Substitutions in an antibody Fv against a YhcH/YjgK/YiaL family protein

The target is a YhcH/YjgK/YiaL family protein from Rikenellaceae.

Target sequence: MKQAFELIASTDWTTMEPGIHELDGKDIYVNVMERELKQKPDAKLEIHNEYIDIQVLIRGEEESFGWSERRELKKPLGEFSVENDIQLFDDVPQTYYTMRPGQFTVLFPEDGHAPMVGEGTVRKIIVKVRK

Starting Fv, with VH and VL each numbered sequentially: VH: EVQLVESGGGLVQPGGSLRLSCAASGFTINNVSIHWVRQAPGKGLEWVARILAALRLYRYADSVKGRFTISADTSKNTAYLQMNSLRAEDTAVYYCAKFYKSPGDSDGTVWGQGTLVTVSS VL: DIQMTQSPSSLSASVGDRVTITCRASQDLFIDDDDYLAWYQQKPGKAPKLLIYWADKLASGVPSRFSGSGSGTDFTLTISSLQPEDFATYYCQQELIDPATFGQGTKVEIK

Predicted starting complex, target first:
């Protein structure tokens, strides 16, 4: 965890090549993303088992996240993918919160989250830290 | 005017060495992966190696691991592929490339024109 | 390593035909809302040219008759109405993990 924040803070993400980069083997990797945001119905809740997310908004106006407690999720959209450490859900998020550039959120396996909600295009990173 | 230019290909005997260069212009290579991809005569594309200098990432295909070394000199904006212990199966056109990653990347994917390496006695 | 399998290895078609090429990955390529799959076109003696990135995103300057679809492990490149300049070899590539493997290629020939 501390190592992940040090790597995040020491790197200029505004010009970094998009895509998946291993920062410390399989223990820490990053996905550098530039994508158009989605409307709420199109952003599905997801959970992870093996990795903790640190998601940082780098550029754009803002990004909103749907959030629900994992134990409250009842409508799976398929089985958990061990390969990709993810399961999606069709549940309506309990609440939404918003990040602006320079802000981050930490999402544990207990946090169901629906990222990428809003208008326009953003640049963000998703740092995965193995539990 | 984003451009990659390979150089250094030629004829070499098995067991020999050769160093390929990939000179970049129109962008700085530090924050961009440079890839080497080869194509043997009449065959498909084979990914060989990747460097992302800003993150100190060096990756190799199993077929070349231990024999090839990818590097970069960011002051010359140039990547290199040092090829040692060359074998006949290393005969190919070698491309360096920058892969397209985003709709906002107006310069997109860039491939050099390739440089031929022939390993033959 | 992720193995990429294209089908067919070659096909013959006429100008105006709809052409589909499939690509199957040995692992799921979907992570963080994207499928890490690209399609390239290559003509003899030339470097490959990007057509589609992240499974369904059309590269800049590529004609709209090219489209990509699919998700996870199964992907399709479609040329809606084949043109004379489209006779080439097509490759899929995964960019999820190193080595960034290519499919074996599909040669599209004039009938």

All the structures and binding effects here are predicted by computer, and none has been measured.

Round 1. We change VH asparagine 31 to leucine, arginine 50 to glutamine and arginine 59 to histidine. Asn31 hydrogen-bonds to target Thr15 and the Glu17 backbone and rests on Met16. Arg50 hydrogen-bonds to target His21, and Arg59 grazes Glu22. The variant is predicted to bind much more weakly, and we discard it. No reliable complex emerges, so lost hydrogen bonding is only a possible cause.

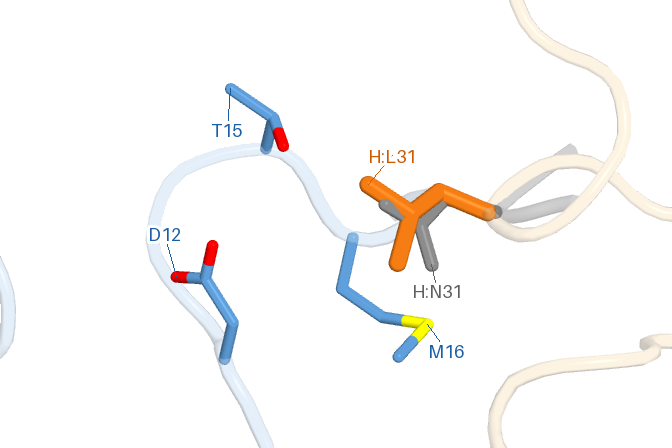
VH asparagine 31 to leucine beside target Thr15 and Met16, with the old side chain gray, the new one orange and target residues blue. Dashes in these pictures mark polar contacts in a single prediction; a bond that most other predictions lack is treated as absent in the text.

Round 2. We change VH alanine 54 to glycine, removing a CDR-H2 methyl group that leans on target Met16. Predicted binding is about the same, and the starting Fv remains the working design. Gly54 only brushes Met16, and VL Tyr36 loses touch with target Ile20. Apparently the methyl contributes little.

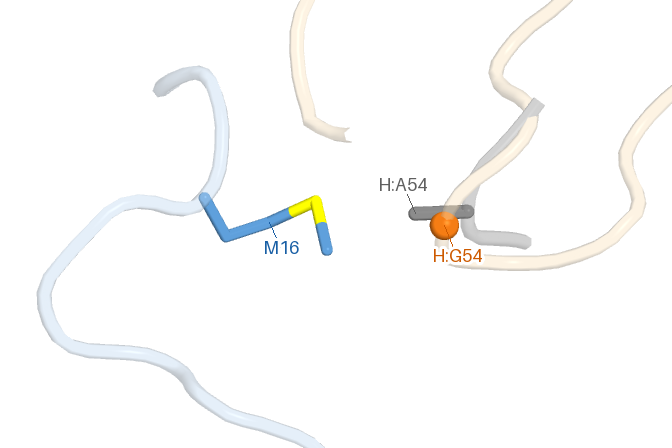
VH alanine 54 to glycine beside target Met16.

Round 3. We change VH serine 33 to tyrosine, leucine 52 to phenylalanine and alanine 54 to valine. Ser33 hydrogen-bonds to target Glu17 through both backbone and side chain. Leu52 and Ala54 lie against target Met16, with Leu52 also reaching His21. This set is predicted to bind far more weakly and is dropped. Its placement is too uncertain to interpret, but every side chain grows, so crowding is plausible.

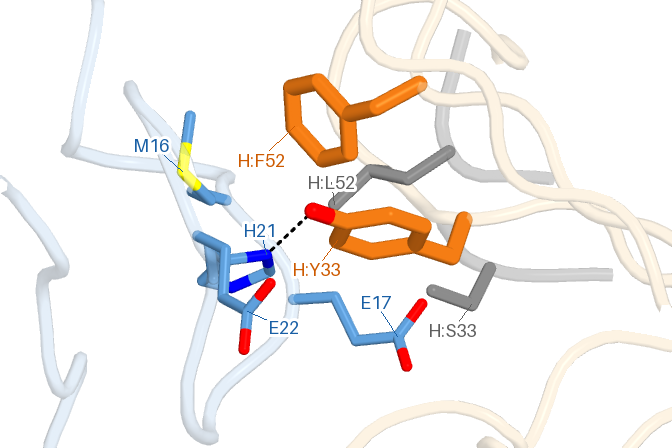
VH serine 33 to tyrosine and leucine 52 to phenylalanine near target Met16, Glu17 and His21.

Round 4. We change VH serine 33 to asparagine, VL aspartate 34 to glutamate and VL tyrosine 36 to tryptophan. Ser33 holds target Glu17, Asp34 forms a salt bridge with target Arg35, and Tyr36 touches target Ile20 and hydrogen-bonds to target Asn31. The variant is predicted to bind more weakly, so we leave it. Asn33 keeps the Glu17 bonds, but Glu34 loses the bridge and Trp36 only skims Arg35. VH Arg50 and Leu57 also release target His21. Any of these losses could matter.

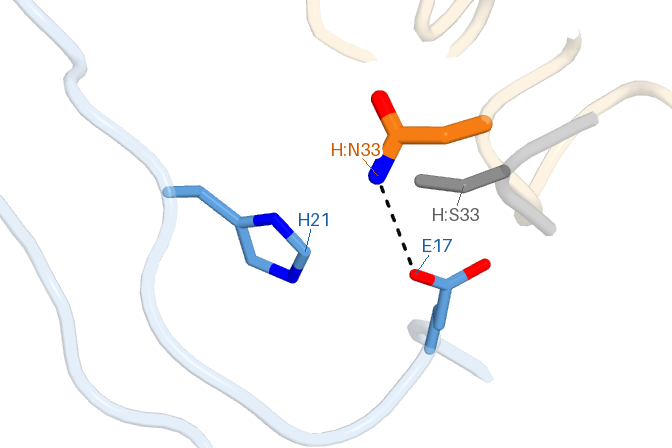
VH serine 33 to asparagine beside target Glu17 and His21.

Round 5. We change VL tyrosine 36 to tryptophan alone, replacing the CDR-L1 ring that meets target Ile20 and Asn31. The Fv is predicted to bind more tightly and becomes the working design. Trp36 settles against target Gly19, and VH Arg50 gains a salt bridge with target Glu17. Glycine leaves the backbone exposed, which probably suits a broad, flat ring. Round 4's loss therefore seems to involve its other substitutions.

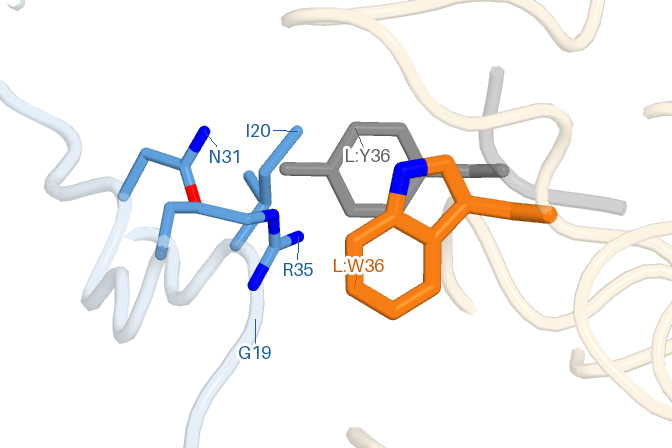
VL tyrosine 36 to tryptophan among target Gly19, Ile20 and Asn31.

Round 6. We change VH asparagine 31 to leucine, serine 33 to asparagine and serine 102 to valine. Asn31 and Ser33 hydrogen-bond to target Thr15 and Glu17, while Ser102, in CDR-H3, touches target Pro18. Predicted binding is much weaker, and we keep the working design. There is no dependable structure to inspect. Leu31, shared with round 1, is a suspect because its side chain cannot hydrogen-bond.

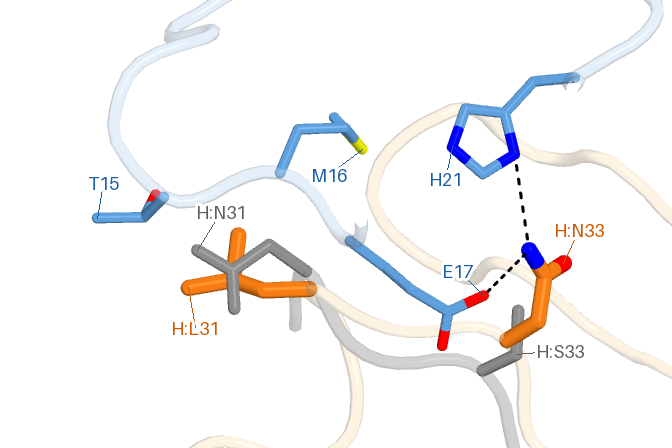
VH asparagine 31 to leucine and serine 33 to asparagine along target Thr15, Met16 and Glu17.

Round 7. We change VH asparagine 31 to histidine, serine 33 to lysine and leucine 55 to phenylalanine. The first two grip the target's Thr15 to Glu17 loop, and Leu55 covers target Met16, His21 and Leu23. We set this variant aside, as it is predicted to bind far more weakly. His31 still bonds to Thr15, Lys33 reaches the target Ile20 backbone, and Phe55 spreads to target Thr11 and Trp13. However, the side-chain hydrogen bond from position 33 to Glu17 disappears, as do VH Arg50's links to Glu17 and His21. The added bulk may displace better interactions than it creates.

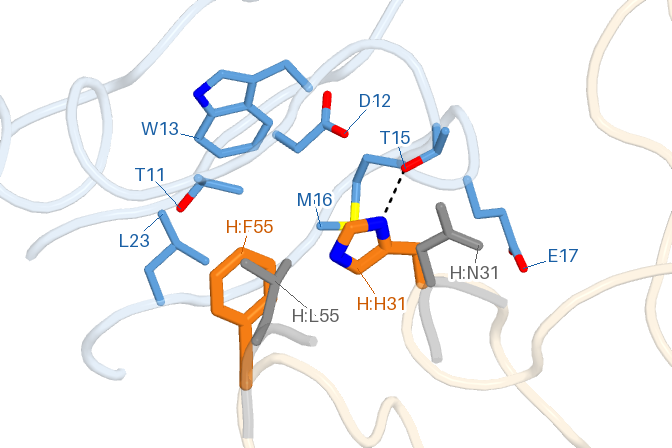
VH asparagine 31 to histidine and leucine 55 to phenylalanine near target Trp13, Thr15, Met16 and Leu23.

Round 8. We change VH asparagine 31 to methionine, VH serine 33 to tyrosine and VL aspartate 32 to glutamine. The VH pair bonds to target Thr15 and Glu17, while Asp32 hydrogen-bonds to target Asn31 and touches target Met33. Much weaker binding is predicted, and nothing carries forward. The complex cannot be modelled reliably, though large replacements for the small polar CDR-H1 residues are again suspect.

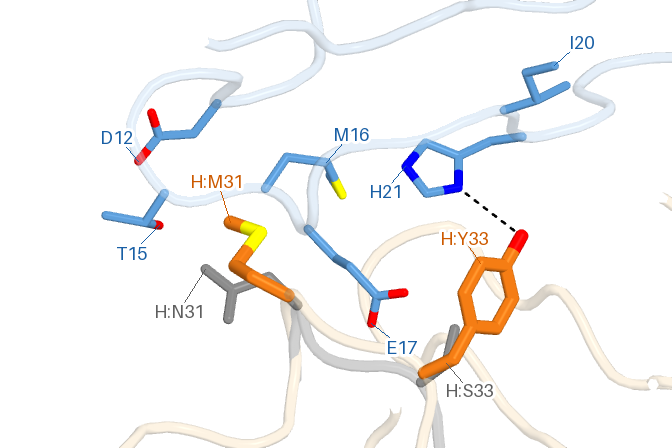
VH asparagine 31 to methionine and serine 33 to tyrosine near target Thr15, Met16 and Glu17.

Round 9. We change VH valine 32 to tyrosine and VL aspartate 34 to glutamate. Val32 just reaches target Glu17, and Asp34 pairs with target Arg35. The combination is predicted to bind more weakly and is not kept. Tyr32 makes fuller contact with Glu17, but Glu34 scarcely meets Arg35, and VH Arg50 no longer bridges to Glu17. The lost charge pairs may outweigh the new packing.

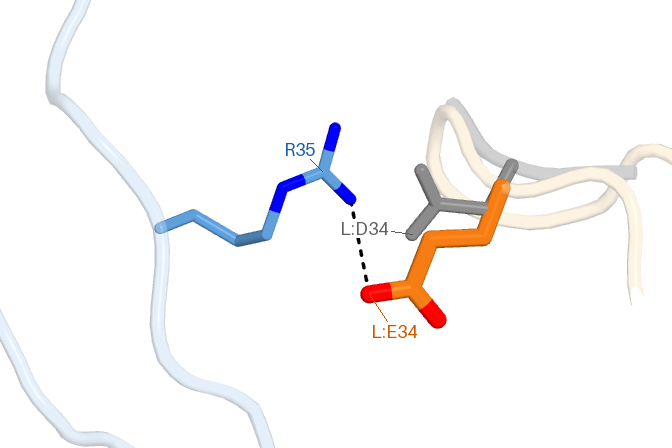
VL aspartate 34 to glutamate beside target Arg35.

Round 10. We change VH lysine 101 to phenylalanine, VL aspartate 33 to glycine and VL aspartate 34 to glutamate. Lys101 lies along target Glu17 and Pro18, and the aspartates form salt bridges with target Lys38 and Arg35, respectively. This Fv is predicted to bind more weakly, so the working design stands. Glu34 keeps its bridge this time, but Gly33 gives up Lys38 and Phe101 only grazes Pro18. Those losses are the likelier causes.

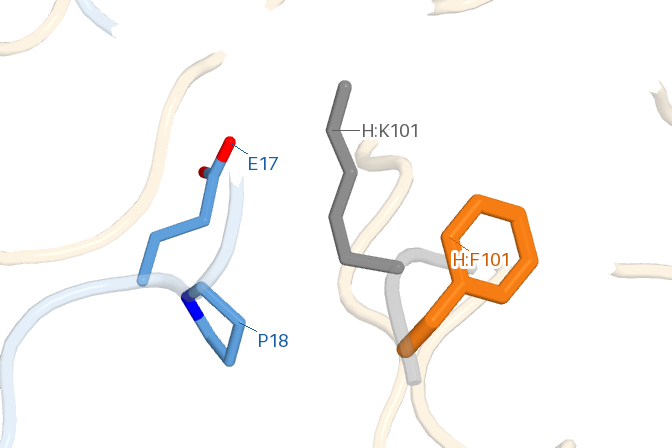
VH lysine 101 to phenylalanine beside target Glu17 and Pro18.

Round 11. We change VL isoleucine 31 to glycine, where the isoleucine rests against target Asn84. The substitution is predicted to weaken binding, and we reject it. Gly31 makes no lasting contact, VL Trp36 leaves target Gly19, and VL Asp28 loses its backbone bond to target Glu83. A substantial side chain here probably helps hold CDR-L1 in place.

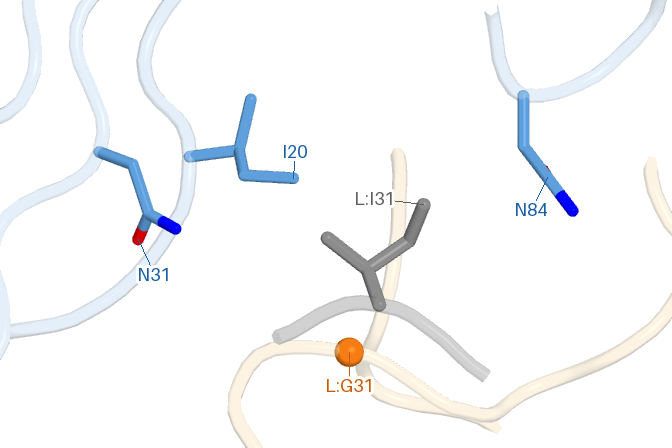
VL isoleucine 31 to glycine near target Ile20, Asn31 and Asn84.

Round 12. We change VL isoleucine 31 to methionine, aspartate 34 to glutamate and isoleucine 97 to tryptophan. Ile31 touches target Asn84, Asp34 pairs with target Arg35, and Ile97, in CDR-L3, has no consistent partner. The variant is predicted to bind more tightly, and all three enter the working design. Met31 turns to target Ile20, and Trp97 lies across target Ile20, Glu22, Lys26 and Tyr29, while Glu34 hardly reaches Arg35. Burying this largely strand-borne surface likely explains the gain, though no substitution is isolated.

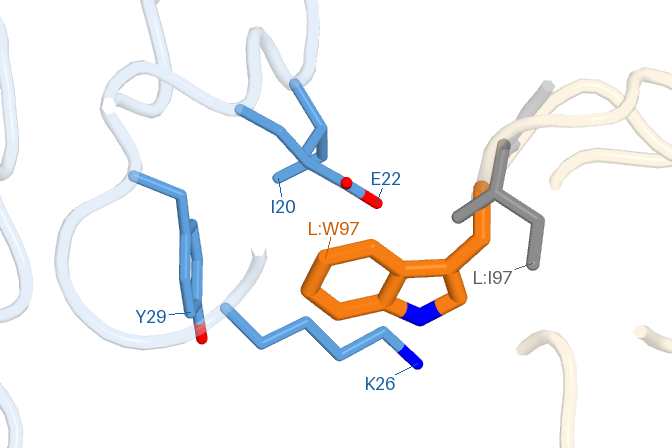
VL isoleucine 97 to tryptophan against target Ile20, Glu22, Lys26 and Tyr29.

Round 13. We change VH asparagine 31 to threonine, at the position that holds target Thr15, Met16 and Glu17. Binding is predicted to be essentially unchanged, and we keep asparagine. Thr31 preserves those contacts and adds a hydrogen bond to the Thr15 backbone. Another small polar side chain can apparently do the same job.

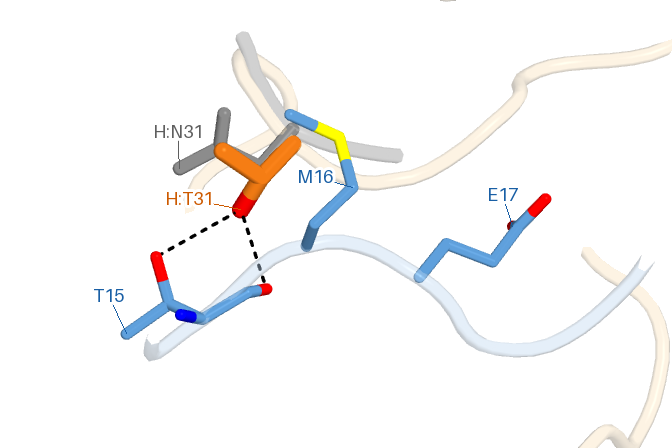
VH asparagine 31 to threonine along target Thr15, Met16 and Glu17.

Round 14. We change VH leucine 57 to isoleucine and aspartate 105 to proline. Leu57 lies against target His21, and Asp105 has no stable contact. The pair is predicted to bind about as tightly as the working design and is not adopted. Ile57 still covers His21 and Pro105 stays clear of the target, which may explain why little changes.

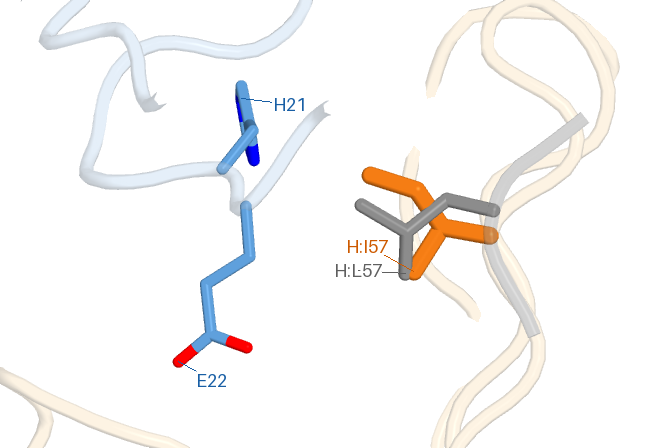
VH leucine 57 to isoleucine beside target His21 and Glu22.

Round 15. We change VH valine 32 to tyrosine and VL glutamate 95 to glutamine. Val32 brushes target Glu17, and Glu95 makes no regular contact. Tighter binding is predicted, and we keep both. Tyr32 lies against Glu17, VH Leu55 and Leu57 reach target Thr11 and Leu23, and the VH Gly104 backbone bonds to target Arg123. VH Arg50 releases Glu17 and His21, while Gln95 stays uninvolved. Tyr32 also appears in round 9, so its value is not established. Removing a negative charge may help, but the contacts do not settle the cause.

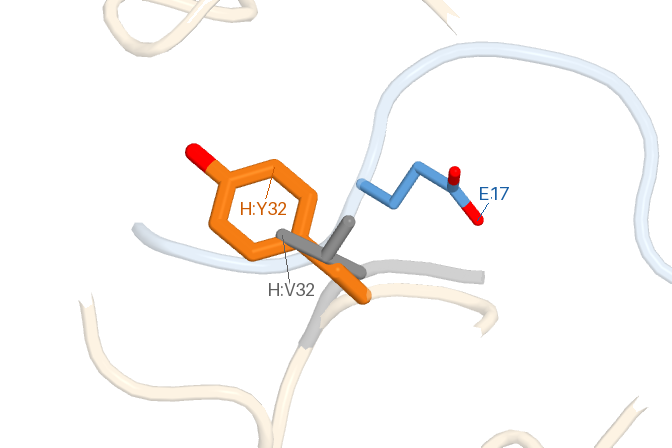
VH valine 32 to tyrosine beside target Glu17.

The round 15 design is the best overall and is predicted to bind much more tightly than the start. It carries VH Tyr32 and VL Met31, Glu34, Trp36, Gln95 and Trp97.

Final sequence: VH: EVQLVESGGGLVQPGGSLRLSCAASGFTINNYSIHWVRQAPGKGLEWVARILAALRLYRYADSVKGRFTISADTSKNTAYLQMNSLRAEDTAVYYCAKFYKSPGDSDGTVWGQGTLVTVSS VL: DIQMTQSPSSLSASVGDRVTITCRASQDLFMDDEDWLAWYQQKPGKAPKLLIYWADKLASGVPSRFSGSGSGTDFTLTISSLQPEDFATYYCQQQLWDPATFGQGTKVEIK

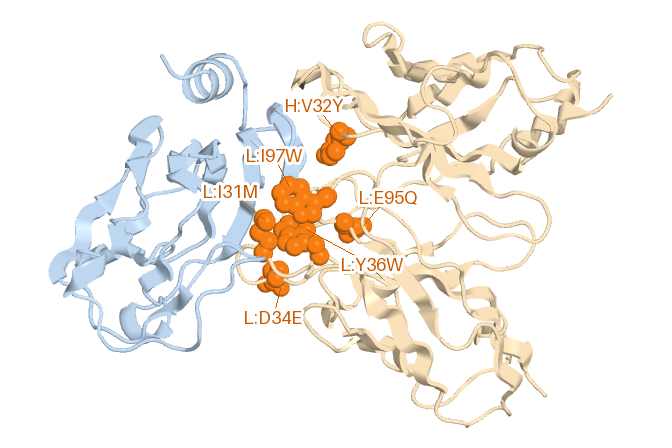
The final complex, with the target pale blue, the Fv pale orange and side chains that differ from the start as orange spheres.

What does this target want? Along its Thr15 to Glu17 loop, the predictions favor small polar residues: asparagine or threonine at VH 31 and serine at VH 33. The VH 52, 55 and 57 leucines supply compact hydrophobic cover for target Met16, His21 and Leu23.

Larger rings are favored on VL. Tryptophan at 36 against target Gly19 is the only gain isolated. Tryptophan at 97 and methionine at 31, favored as part of a set, cover the patch around target Ile20 and Tyr29. The best model also keeps aspartates at VL 28, 32 and 33, facing target Asn84, Asn31 and Lys38, whereas the salt bridge from VL 34 appears dispensable.

The predictions argue against glycine at VL 31 and, less directly, against bulky replacements at VH 31 and 33 or stripping VL Asp33 and VH Lys101 of their contacts.